The target is PSF3 from Chytridiomycetes, a subunit of the GINS DNA replication complex. Its binding site is a mostly helical surface, with hydrophobic side chains interspersed with acidic ones and a few adjoining loop residues.

The target sequence, which may cover just one domain: MGDEYWDLDAILAEQQKLPSFFRMDVPGYGFLEGNLDVDLAANTRIELPYWLAEHLALNDYIDLELPKCFGHRVRNDLNASPTSVNLGSLCSYYYRFGVKIINLVVDAMLPDILADAFIARLPLIMDYTQTSRLRTDRSEFIYSLDETEKELYKTGHESVTAMAQWDQRKAVRIHTAEVLRRERTM

The starting design, a 66-residue minibinder that meets the site with two helices: MSEHGRRMYDRAMQLARELLEERARQAEETARNPDLTPRERQEEKLEVFQAFIDKSFQDIEEFGRM

Co-folded model of the target and the binder:
Amino acid sequence: MGDEYWDLDAILAEQQKLPSFFRMDVPGYGFLEGNLDVDLAANTRIELPYWLAEHLALNDYIDLELPKCFGHRVRNDLNASPTSVNLGSLCSYYYRFGVKIINLVVDAMLPDILADAFIARLPLIMDYTQTSRLRTDRSEFIYSLDETEKELYKTGHESVTAMAQWDQRKAVRIHTAEVLRRERTM
Amino acid sequence: MSEHGRRMYDRAMQLARELLEERARQAEETARNPDLTPRERQEEKLEVFQAFIDKSFQDIEEFGRM
């Protein structure tokens, strides 16, 4: 699949942090937990960006833990009411980072959770694109979306706006033609 | 609601129904295939999920490119 569509967002998703535990003491690396003058003790929980955690995990230097945004609490919330979950506050790149996590660890349910959440939220996202409907909570709704969903909303909103402008221009043209036609037959 | 906005909403609802049906078929097929490893199972589901996202953007973007 071509990934130009996702290239920048894929890079930003790789900056997301992943809970990690070094399997050994690492001399002089205490700065990774904010202590510049000390060694990093084995099994200390530390947050590493995905791109670094991936490399270290593949070489057996660290063990990984799922981020809380993919934990049981969030999975239960999504199962109960997928449209009411604030994905944007949990992880701005919820879907893209979730895909990265799937490629790194085996989790039988995570792919289904992502797909089901995306599908369940899609009609509500498109409902909010309607410019003719007054929505007092529009800004709060958009804030609750992850970046993939925000892009989808933007695409749908721009399409609705462009077609409304076309319809307005067509109505003006039809009215003008009717006035001219009536003058000719009078 | 504008006529275009109504059509966009209807298309999104139809797309969601089609994706739900495809999701159900995939889940049943995956459950009945004993030859897949856990990693292979994840890779197939991920490919389907990526396709769902791509299709959503294509359908909406193509409509707006008239």
């Amino acid at each position: 699949m071509g990934d130009e569509y996702w290239d920048l967002d894929a890079i930003l998703a790789e900056q997301q942090k992943l809970p990690s535990f070094f399997r050994m003491d690492v001399p002089g690396y205490g700065f990774l937990e904010g202590n510049l003058d000390v060694d990093l003790a084995a099994n200390t929980r530390i947050e590493l960006p995905y791109w670094l955690a991936e490399h270290l995990a593949l070489n057996d230097y660290i063990d990984l833990e799922l981020p809380k945004c993919f934990g049981h609490r969030v999975r239960n919330d999504l199962n109960a009411s997928p449209t009411s979950v604030n994905l944007g506050s949990l992880c701005s790149y919820y879907y893209r980072f979730g895909v990265k996590i799937i490629n790194l660890v085996v989790d039988a349910m995570l792919p289904d959770i992502l797909a089901d959440a995306f599908i369940a939220r899609l009609p509500l996202i498109m409902d909010y694109t309607q410019t003719s409907r007054l929505r007092t909570d529009r800004s709060e709704f958009i804030y609750s979306l992850d970046e993939t969903e925000k892009e989808l909303y933007k695409t749908g909103h721009e399409s609705v706006t462009a077609m409304a402008q076309w319809d307005q221009r067509k109505a003006v043209r039809i009215h003008t033609a009717e006035v001219l036609r009536r003058e000719r037959t009078m | 609601m504008s006529e275009h906005g109504r059509r966009m909403y209807d298309r999104a609802m139809q797309l969601a129904r089609e994706l739900l049906e495809e999701r159900a078929r995939q889940a049943e097929e995956t459950a009945r295939n004993p030859d897949l490893t856990p990693r292979e199972r994840q890779e197939e589901k991920l490919e389907v999920f990526q396709a769902f996202i791509d299709k959503s953007f294509q359908d909406i973007e193509e409509f707006g490119r008239m």

All structures and binding effects described here are computed predictions, not measurements. Each candidate makes one or more replacements in the incumbent, the best binder so far, and is compared with it.

The first candidate is F57Q, on the binder's second helix, where Phe57 rests against the target's Glu151 and Leu152. The replacement is predicted to diminish binding and is dropped. Gln57 still reaches Leu152 but loses Glu151, and the binder's Ile60 loses its own contact with Leu152. A flexible polar side chain probably covers this patch less well than the ring.

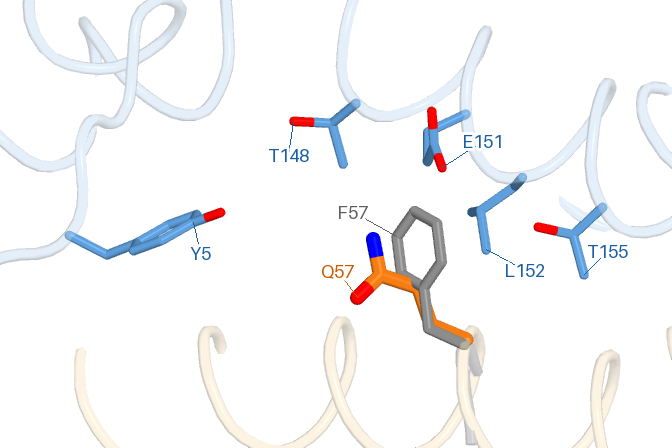
F57Q, with the old side chain in gray, the new one in orange, and target residues including Glu151 and Leu152 in blue. Dashes in these pictures mark polar contacts in a single prediction; a bond that most other predictions lack is treated as absent in the text.

Q42G+K45G also alters the second helix. Gln42 hydrogen-bonds to the target backbone at Ile102, Val105 and Asp107 and touches Ile102 and Val106, while Lys45 lies against the target's Pro111 and forms a salt bridge with Asp112. This is a much poorer predicted binder, with no reliable placement on the target. Lost side-chain interactions and glycine's tendency to loosen helices could both contribute.

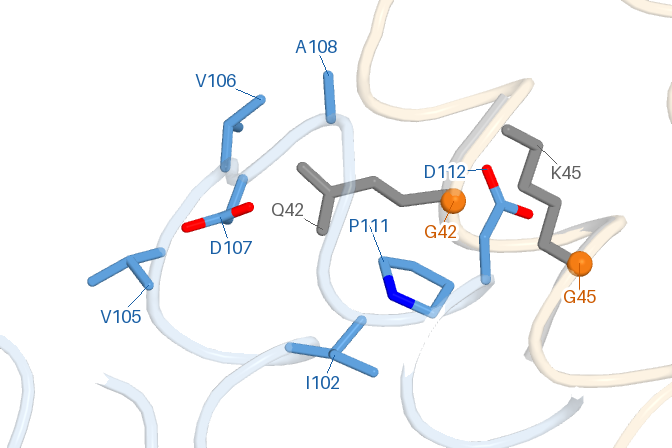
Q42G+K45G laid onto the incumbent's pose, near the target's Ile102, Val105, Asp107 and Asp112.

In H4L+R39P, the binder exchanges His4, which leans on the target's Val160 from the first helix, and Arg39, which grazes the target's Asn103 from the second. Predicted binding is sharply diminished, and no trustworthy complex emerges. Proline within a helix is the natural suspect, since it cannot donate a backbone hydrogen bond, but the pair does not isolate it.

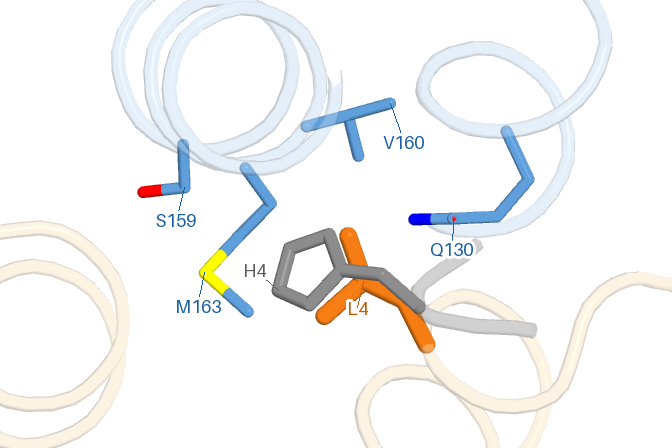
H4L, with the target's Gln130, Val160 and Met163.

Next is I60R. On the second helix, Ile60 nestles among the target's Met126, Leu152 and Thr155. Arginine makes a far poorer predicted binder, whose position is too uncertain for contacts to be read. A long, charged side chain is probably hard to accommodate in this largely nonpolar spot.

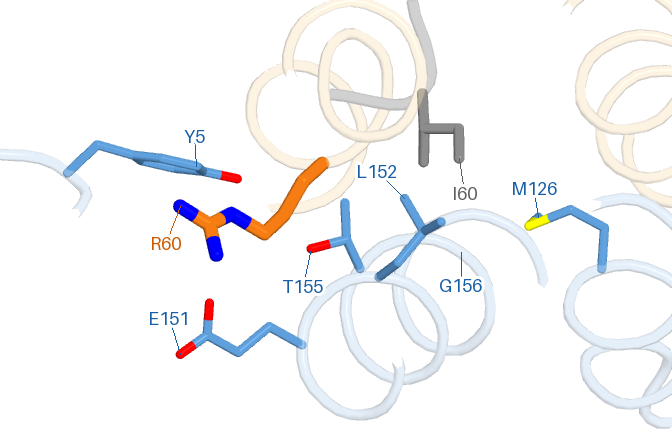
I60R overlaid on the incumbent's pose, among the target's Met126, Leu152 and Thr155.

Q42K returns to the binder glutamine that bonds to the target backbone at Ile102, Val105 and Asp107. It is predicted to diminish binding. Lys42 still touches Ile102 but makes none of those hydrogen bonds. The likely reason is that glutamine's amide both donates and accepts, whereas lysine's amino group only donates.

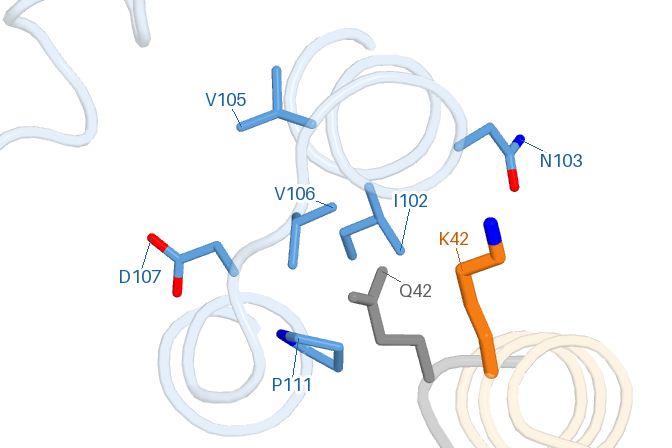
Q42K beside the target's Ile102, Val105, Val106 and Asp107.

M1Q+A12Q changes the binder's terminal Met1, which brushes the target's Gln130 and Ser132, and its first-helix Ala12, which sits against the target's Met126. The result is a poorer predicted binder. Gln1 makes only glancing contact with the target's Asp127 and Gln130, and Gln12 still meets Met126, so the contacts do not explain the decline.

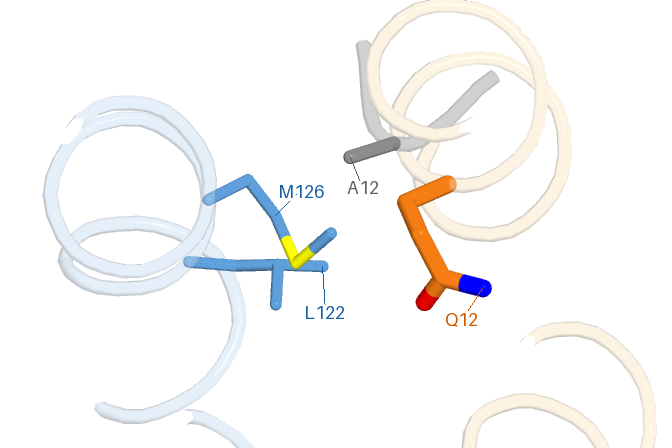
A12Q, with the target's Leu122 and Met126.

F57Y adds a hydroxyl to the binder ring that lies on the target's Glu151 and Leu152. This is predicted to diminish binding greatly, leaving the starting design as the incumbent. No dependable bound arrangement is found. The hydroxyl may crowd the site or become buried without a suitable partner.

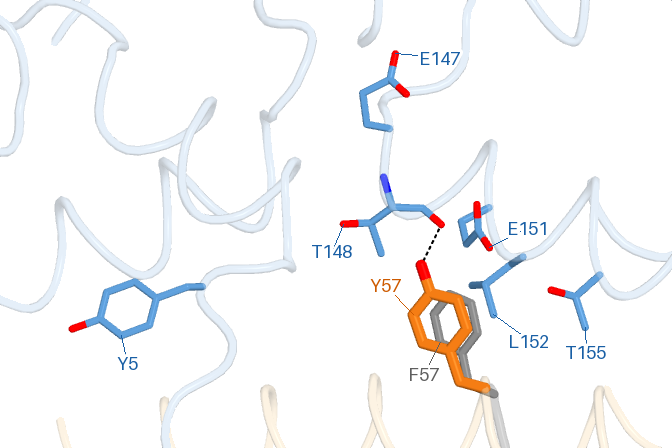
F57Y near the target's Thr148, Glu151, Leu152 and Thr155.

A16V enlarges a first-helix alanine that touches the target's Pro123. It is predicted to boost binding and becomes the incumbent. Val16 keeps Pro123 and also reaches the target's Leu122, although the binder's Tyr9 loses contact with the target's Asp127. The extra methyl groups plausibly fill spare room over a hydrophobic surface.

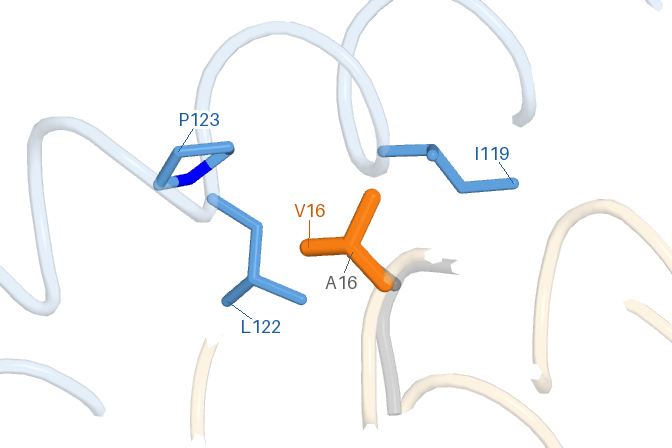
A16V, with the target's Ile119, Leu122 and Pro123.

Q42G now comes alone. In this incumbent, Gln42 touches the target's Ile102 and Val106 and hydrogen-bonds to the backbone of Val105. The candidate is a much poorer predicted binder. Gly42 merely skims the target's Pro111, and the binder's Arg39 loses a hydrogen bond to the Ile102 backbone. Together with Q42K, this suggests that the amide matters, with glycine also sacrificing packing and perhaps helix stability.

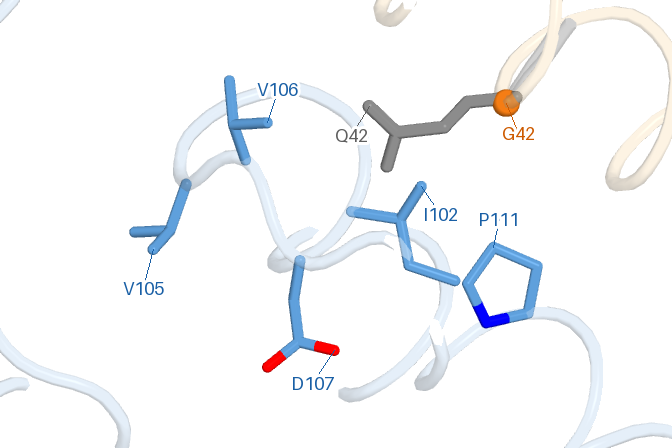
Q42G beside the target's Ile102, Val105, Val106 and Pro111.

L46Y+E61L involves two second-helix residues: Leu46 lies against the target's Val99 and Ile102, and Glu61 hydrogen-bonds through its backbone to the target's Ser159. Predicted binding is greatly diminished, and the binder cannot be placed with confidence. Tyrosine may be too bulky here, but its effect cannot be separated from that of exchanging a charge for leucine.

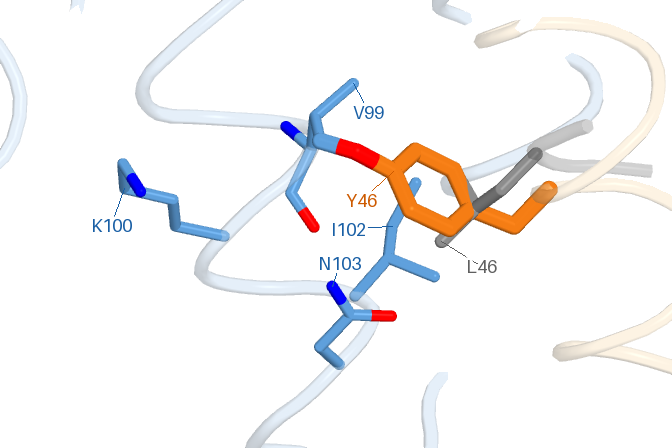
L46Y, with the target's Val99, Ile102 and Asn103.

With G5N+F57T, the affected binder residues are Gly5, in faint contact with the target's Gln130 from the first helix, and Phe57, now against the target's Glu151, Leu152 and Thr155. The pair yields a far poorer predicted binder with no credible docking. Losing the ring would fit the other results at position 57, though asparagine may do harm of its own.

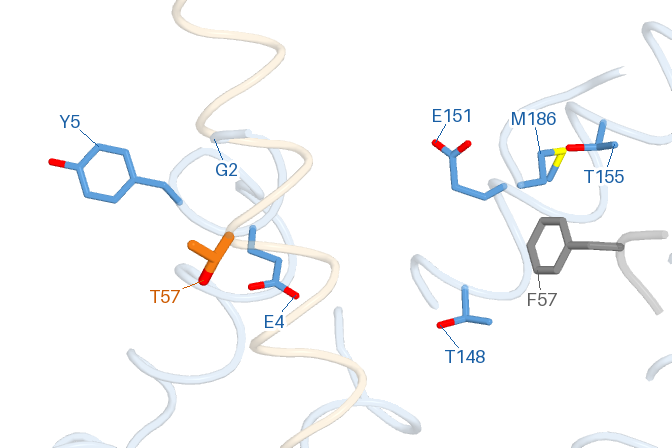
F57T superimposed on the incumbent's pose, near the target's Thr148, Glu151 and Thr155.

G5T+I60E replaces the same glycine along with the binder's Ile60, which here contacts the target's Met126, Leu152, Thr155 and Gly156. It is predicted to diminish binding severely, again without a reliable complex. As with arginine, burying a charge at position 60 is a likely cost, although threonine's share is unknown.

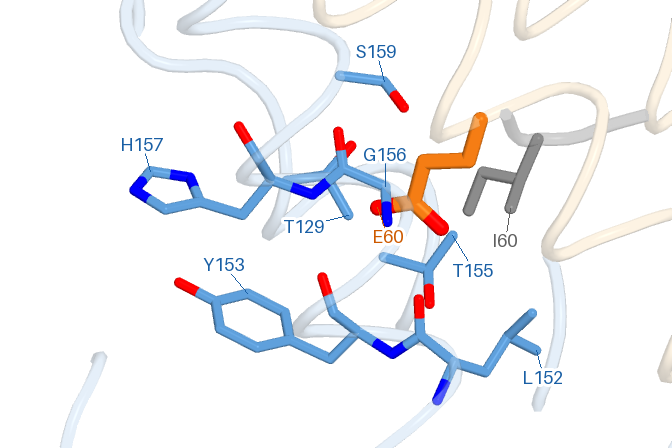
I60E laid onto the incumbent's pose, with the target's Leu152, Thr155 and Gly156.

M8L+E43Q makes a replacement on each helix. The incumbent's Met8 touches the target's Gln130, while its Glu43 has no consistent partner. This candidate is a better predicted binder, and both replacements carry forward. Leu8 settles against the target's Met126, Gly156 and Val160, and Gln43 hydrogen-bonds to the target's Asn103. The binder's Ser2 also gains a backbone hydrogen bond to the target's Ser132, and the binder's His4 picks up the target's Ala164 and Asp167. Better hydrophobic packing and the new polar contact could each help, and neither replacement is tested alone.

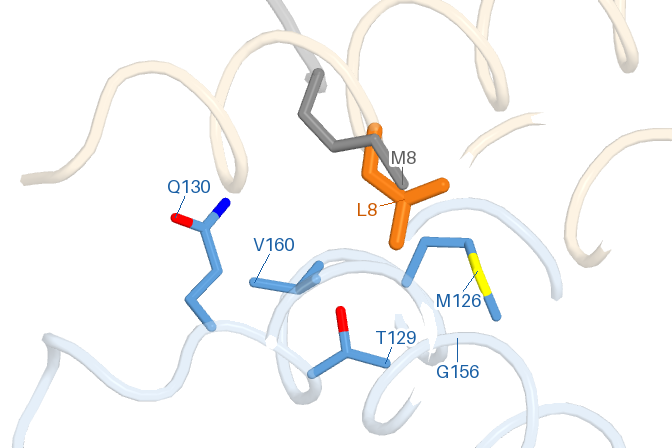
M8L among the target's Met126, Gln130, Gly156 and Val160.

H4A shortens the binder's His4, which now touches the target's Met163, Ala164 and Asp167 and hydrogen-bonds to Asp167 and the Met163 backbone. The replacement is predicted to boost binding and is kept. Ala4 still rests on Met163 and Ala164, while the binder's Arg7 gains a salt bridge to Asp167 and its Arg23 gains packing against the target's Asp112. Removing the ring may give Arg7 access to the aspartate, trading histidine's hydrogen bonds for a charge pair.

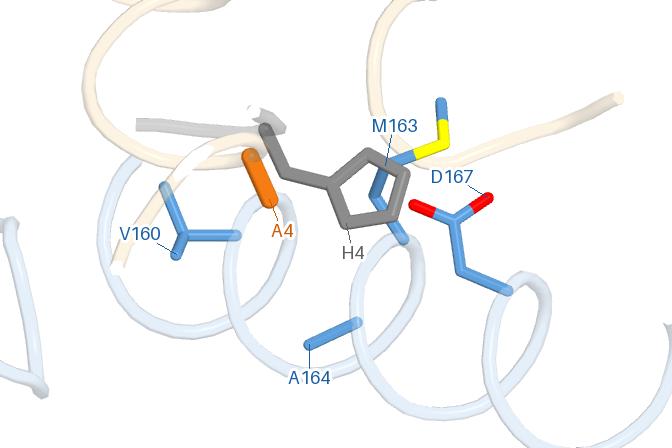
H4A, with the target's Met163, Ala164 and Asp167.

L46A+M66Q changes the binder's Leu46, against the target's Val99 and Ile102, and its terminal Met66, against the target's Trp166. Predicted binding is essentially unchanged, so the incumbent stays. Ala46 retains only Ile102, and Gln66 meets the target's Met163. Elsewhere, the binder's Ile53 gains the target's Thr148, while Val16 of the binder loses the target's Leu122. Gains and losses may cancel, or these side chains may contribute little.

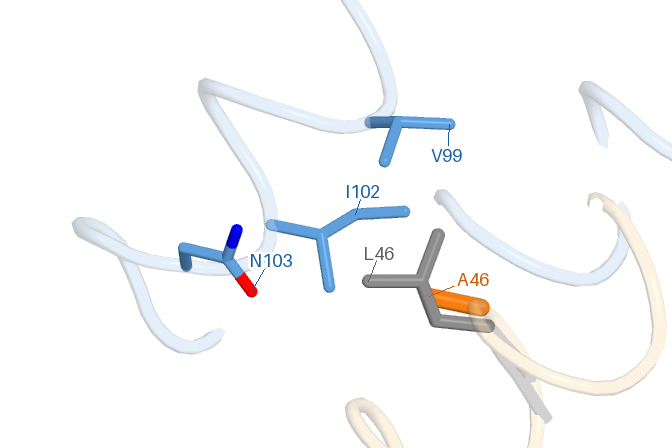
L46A beside the target's Val99, Ile102 and Asn103.

The best design overall carries H4A+M8L+A16V+E43Q and is a far better predicted binder than the start, with a confidently modelled interface.

Its sequence: MSEAGRRLYDRAMQLVRELLEERARQAEETARNPDLTPRERQQEKLEVFQAFIDKSFQDIEEFGRM

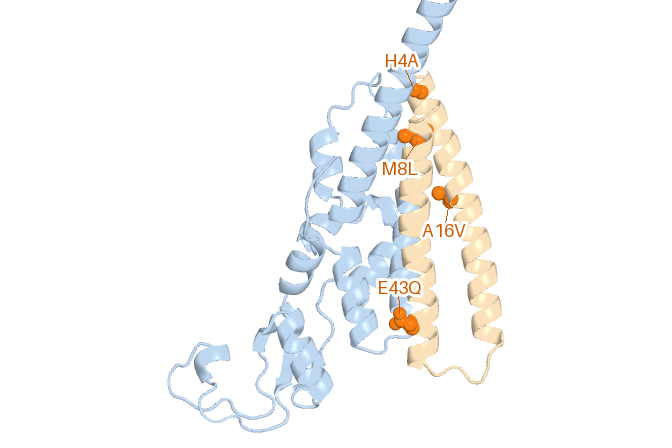
The final complex, with the target in pale blue, the binder in pale orange, and the side chains of H4A+M8L+A16V+E43Q as orange spheres.

For this target, the predictions favor close hydrophobic packing flanked by specific polar contacts. On the binder's second helix, the clearest preferences are glutamine at 42 to bond with the target backbone, phenylalanine at 57 against the target's Glu151 and Leu152, and nonpolar isoleucine at 60 beside the target's Met126. Position 46 tolerates alanine, at least alongside M66Q. The binder's Phe49 sits among hydrophobic residues, and its Arg23 and Lys45 pair with target aspartates, though none is tested individually.

On the first helix, the predictions favor valine at 16 and a small alanine at 4, with Arg7 pairing with the target's Asp167. Leucine at 8 is supported only jointly with glutamine at 43, whose hydrogen bond does not persist in the final model. They argue against glycine or lysine at 42, glutamine or even tyrosine at 57, a charge at 60 and, less directly, proline within a binding helix.